User: The target is a bacterial plasmid stabilization system protein.

Target sequence: MPAVVRPTSAACADLLAAHDWYEHQSPGLGKDFVRMADAAFAGITRQPLLFPPVHRGLRRVLLRRFPYAVYYRVDDDAIRVIAVLHTAMDLGRLGER

Starting binder: SIAILYRTGLSSYRLFKRLKKFVDDPKEVARTLIKRNQRYIREAKREFREMGNPSEKDRKEFEETVAGLREIIELLREELKK

Every structure and binding outcome discussed here is a computed prediction, not a measurement. After Asp24His, how well does this binder bind?

Expert: Probably far less well than before. In the loop after the binder's first helix, Asp24 rests against target Thr8 and hydrogen-bonds to the backbone of Ser9. With histidine, the binder has no reliable predicted placement. A bulky ring may be unable to replace that short hydrogen-bond acceptor.

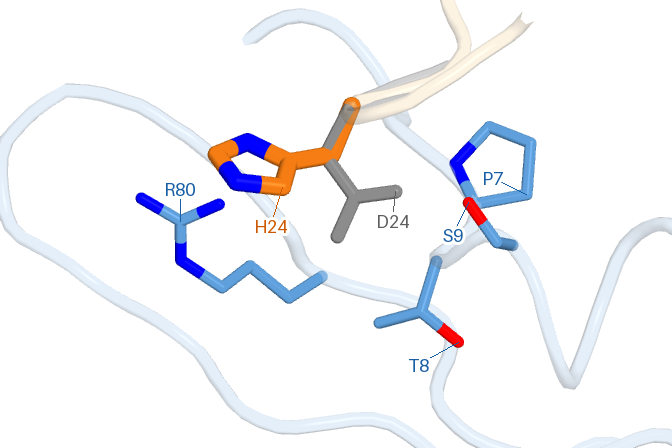
Asp24His beside target Thr8 and Ser9, with the old side chain gray, the new one orange and target residues blue. Dashes in these pictures mark polar contacts in a single prediction; the text goes by what most predictions agree on, which may be fewer bonds.

User: Does Phe22Leu leave the target bound more firmly than the starting design does?

Expert: Yes, more firmly, the predictions say. At the end of the first helix, Phe22 only grazes target Val5, Arg6 and Pro7, whereas leucine settles against Pro7. Binder Leu19 also gains contact with target Leu15, and binder Val23 with Thr8. The smaller side chain may let this region fit closer. This design becomes the current lead.

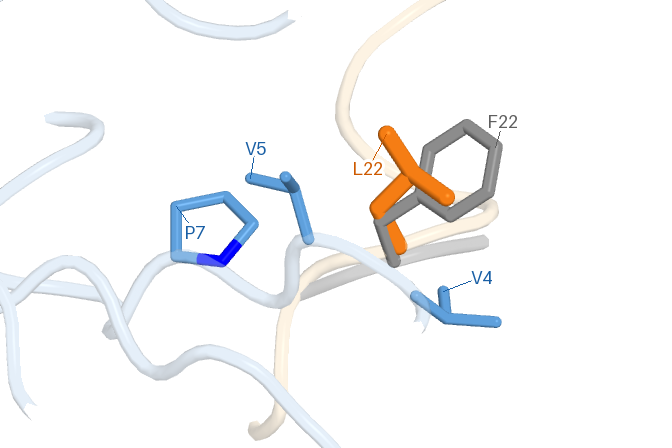
Phe22Leu with target Val4, Val5 and Pro7.

User: Would Glu28Arg be a gain or a loss for binding?

Expert: A predicted loss. Glu28, in the second helix, lies against target Ser9. Arginine hydrogen-bonds to that serine, so the contacts don't explain the drop.

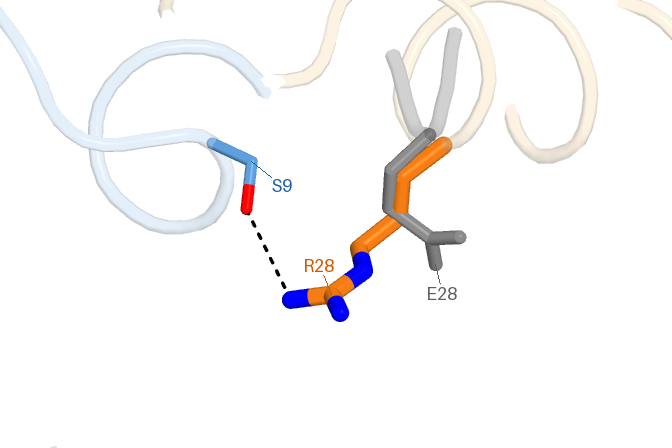
Glu28Arg with target Ser9.

User: How well does the binder do after Leu15Arg + Arg36Asn?

Expert: Probably much worse, and its position becomes uncertain. Binder Leu15, in the first helix, sits against target Leu16, His19 and Val34. Arg36, in the second, touches target Ala17 and forms a salt bridge with Asp20. Putting charge on a largely hydrophobic patch or removing the bridge could each hurt.

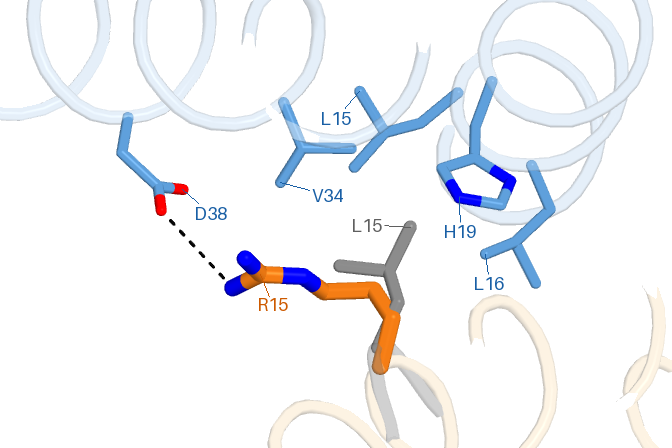
Leu15Arg with target Leu15, Leu16, His19, Val34 and Asp38.

User: Is the target held more firmly with Lys60Arg than by the current lead?

Expert: No, less firmly in the prediction. Neither side chain at this third-helix position keeps contact with the target, so the interface offers no explanation.

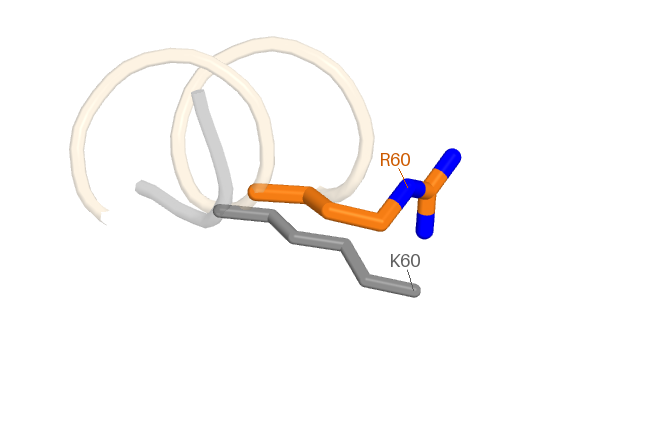
Lys60Arg, with no target residue close enough to draw.

User: Is Glu71Lys a gain or a loss?

Expert: A predicted gain, and it joins Phe22Leu in the current lead. This charge reversal in the third helix makes no steady target contact before or after, so any benefit is presumably indirect.

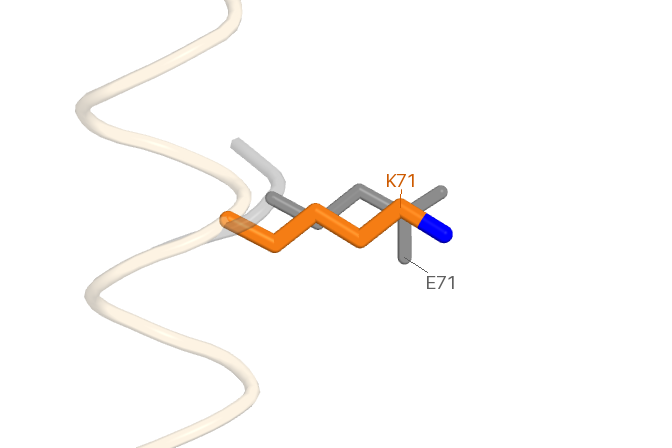
Glu71Lys, with no target residue within drawing range.

User: What does Phe16Ile do to binding?

Expert: It probably weakens it greatly. Binder Phe16, in the first helix, only brushes target Leu16. Isoleucine makes fuller contact there, but binder Leu15 loses target Leu16, Leu22 loses Pro7 and Arg36 loses Ala17. The ring may help support the surrounding binding surface.

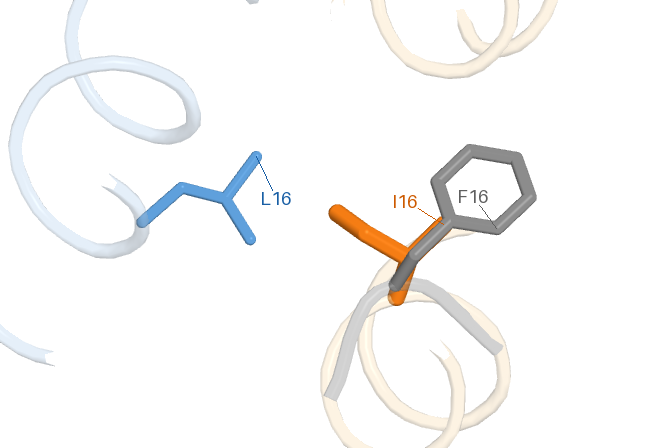
Phe16Ile with target Leu16.

User: Does Arg7Ala + Ser11Leu give a firmer hold than the current lead?

Expert: No, a far weaker one is predicted, with no dependable binding arrangement. In the first helix, Arg7 lies against target Pro27 and Ser11 hydrogen-bonds to His19. Alanine has little reach and leucine's side chain cannot hydrogen-bond, but their effects can't be separated.

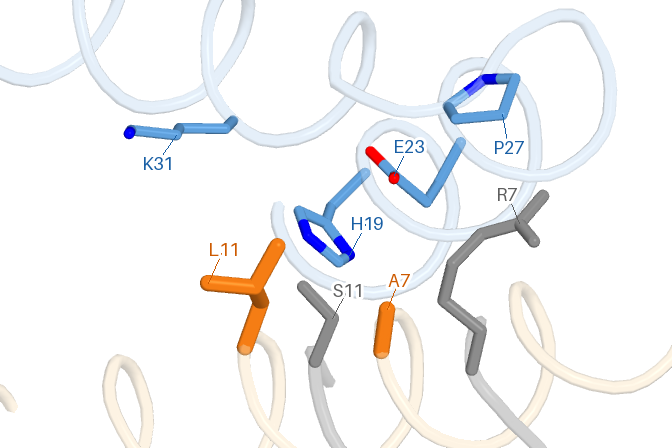
Arg7Ala + Ser11Leu with target His19, Glu23, Pro27 and Lys31.

User: Would Ile4Gly be a gain or a loss?

Expert: Neither one, by prediction, so the current lead stays. Ile4, near the binder's N-terminus, leans on target His24. Glycine gives up that contact, which seems dispensable.

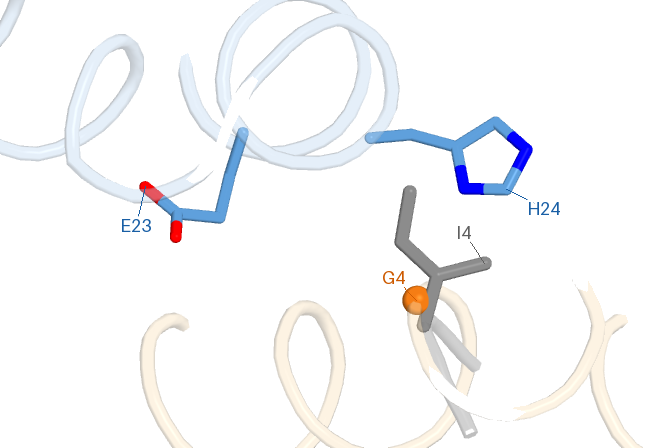
Ile4Gly with target Glu23 and His24.

User: After Leu22Tyr, how well does it bind?

Expert: Probably less well than before. Tyrosine meets target Val4 instead of Pro7, and binder Arg36 fits less closely against Asp20. Since leucine also beats phenylalanine here, an aromatic ring may be too bulky.

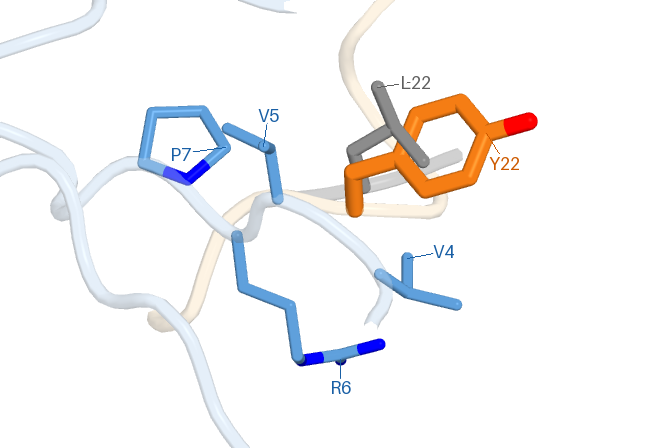
Leu22Tyr with target Val4, Val5, Arg6 and Pro7.

User: Now that the current lead carries Glu71Lys, does Glu28Arg bind more firmly than it?

Expert: No, weaker binding is again expected. Arginine lies against target Ser9, as glutamate does. Binder Arg36 gains a hydrogen bond to the backbone of target Leu16 but loosens against Asp20, leaving no clear cause.

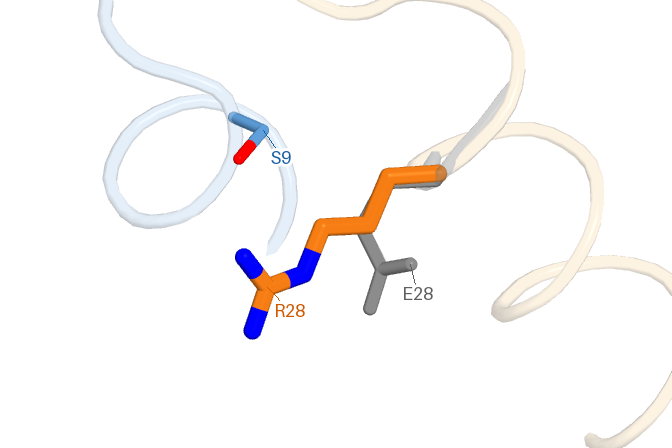
Glu28Arg next to target Ser9.

User: Is Gly9Ala + Lys21Pro a gain or a loss?

Expert: A predicted gain, and both enter the current lead. Neither original first-helix residue steadily touches the target. Ala9 doesn't either, and Pro21 just skims target Arg6. Binder Arg36 trades Ala17 for target Leu16, hydrogen-bonding to its backbone, while Leu22 loses Pro7. Alanine may steady the helix and proline reshape its end, but neither can be credited alone.

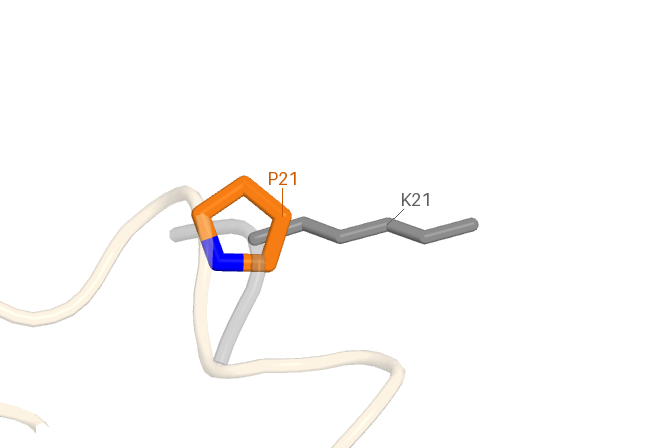
Lys21Pro, with no target residue near enough to draw.

User: How well does this new lead bind after Glu28Arg?

Expert: Probably about as well as before, so it isn't kept. Arginine only grazes target Ser9, where glutamate makes fuller contact. The contacts don't reveal why the earlier penalty disappears.

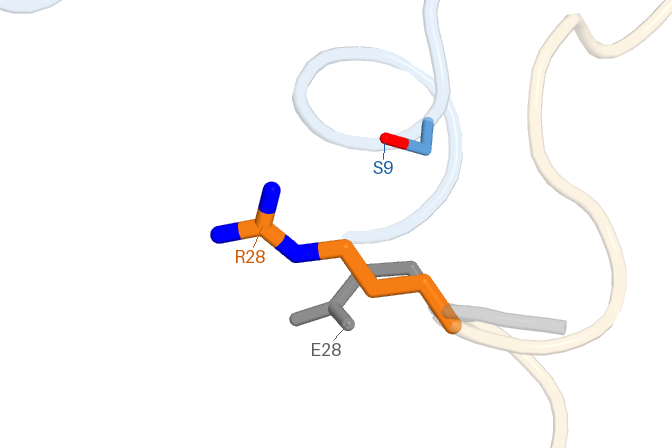
Glu28Arg alongside target Ser9.

User: Does Leu15Arg + Arg18Lys hold the target more firmly than the current lead?

Expert: No, less firmly, as modelled. Arg15 keeps leucine's contacts with target Leu16 and Val34, but Lys18, a turn further along, loses arginine's salt bridge to Asp38. Binder Arg36 also slips from target Leu16 and Asp20 toward Ala17. Either the lost bridge or charge on the hydrophobic patch could be responsible.

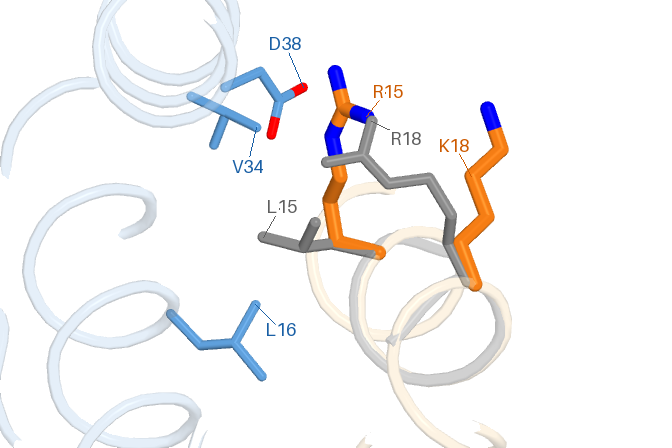
Leu15Arg + Arg18Lys with target Leu16, Val34 and Asp38.

User: Would Leu5Thr be a gain or a loss?

Expert: Neither is predicted, and leucine stays. Early in the first helix, Leu5 rests on target His24, which the shorter threonine scarcely reaches. Binder Arg36 again shifts toward Ala17, so that shift need not be costly.

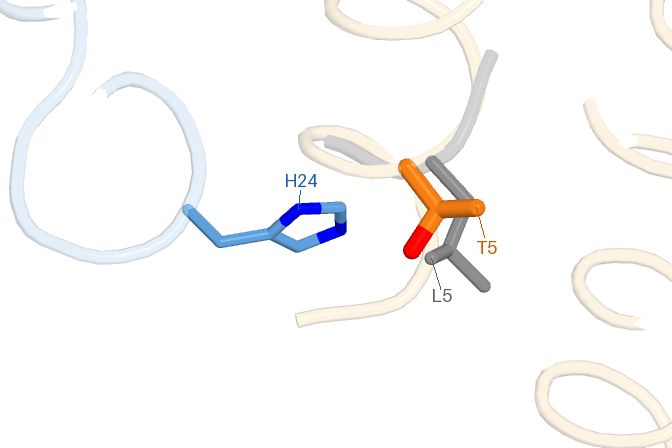
Leu5Thr with target His24.

User: How does binding fare after Ile72Leu?

Expert: Probably about the same, leaving the current lead in place. Neither third-helix residue steadily touches the target. Binder Arg36 loses its contacts with target Leu16 and its close fit against Asp20, apparently without penalty.

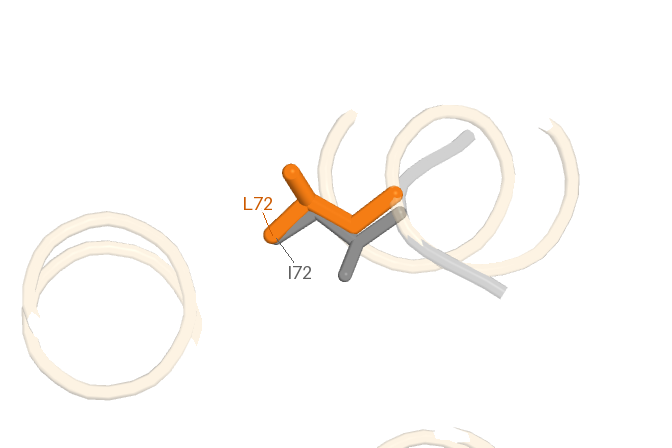
Ile72Leu, with no target residue close enough to show.

User: Is the hold firmer with Glu47Arg + Lys60Arg?

Expert: No, it is predicted to be about as firm, and the pair is not adopted. These second- and third-helix positions stay clear of the target, and Arg36 loosens as in the previous round. The earlier cost of Lys60Arg isn't apparent in this combination.

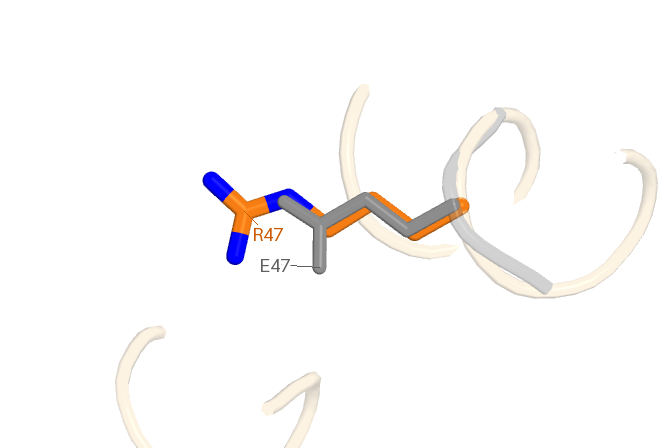
Glu47Arg, with no target residue in drawing range.

User: Is Glu28Gln a gain or a loss?

Expert: Neither one, the predictions suggest, so glutamate remains. Glutamine drops both the charge and the contact with target Ser9, implying that neither is essential here.

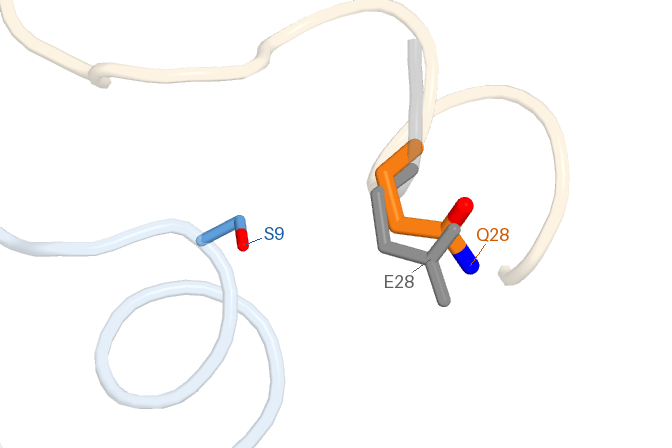
Glu28Gln with target Ser9.

User: After Glu63Arg, how well does it bind?

Expert: Probably about as well as before, so the current lead stands. This third-helix position has no steady target contact with either charge.

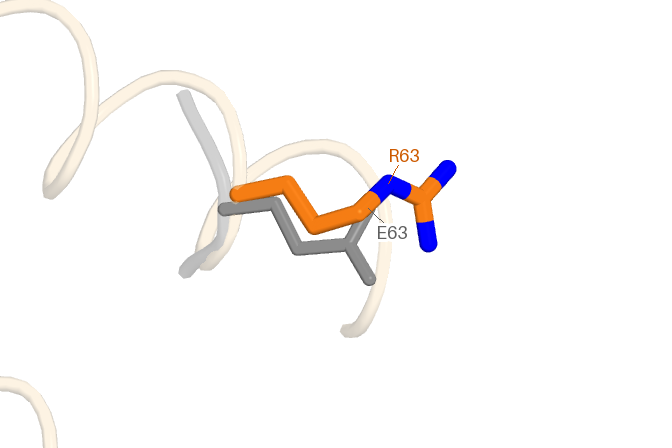
Glu63Arg, with no target residue near enough to show.

User: Which design is best overall, and what does this target want?

Expert: The best carries Gly9Ala + Lys21Pro + Phe22Leu + Glu71Lys. It is predicted to bind far better than the start, with a confidently modelled interface.

Final binder: SIAILYRTALSSYRLFKRLKPLVDDPKEVARTLIKRNQRYIREAKREFREMGNPSEKDRKEFEETVAGLRKIIELLREELKK

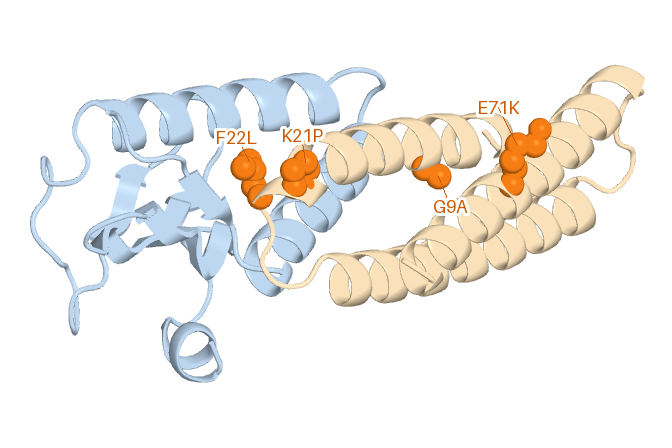
The final complex, with the target pale blue, the binder pale orange and side chains that differ from the start as orange spheres.

The predictions favor an interface built from the binder's first two helices and their connecting loop. Hydrophobic binder residues cover the middle: Leu15 on target Leu16 and Val34, Leu33 on target Leu16, and Leu19, Val23 and Val29 on Cys12. Polar ones surround them: Asp24 bonds to the target's Ser9 backbone, Ser11 to His19, Arg18 to Asp38, and Arg36 and Tyr40 to Asp20. Binder Thr8 lies against target Asp20, Glu23 and His24. Several of these are never mutated, or only in pairs, so their individual importance is uncertain.

The predictions also favor keeping binder Phe16 and Asp24, and leucine over an aromatic ring at position 22. Binder positions 4 and 5 each tolerate a smaller residue, and position 28 accepts glutamine, while arginine there never helps. The changes to avoid are His24 or Ile16 in the binder, and the pairs that put arginine at position 15 or replace Arg7 and Ser11 together.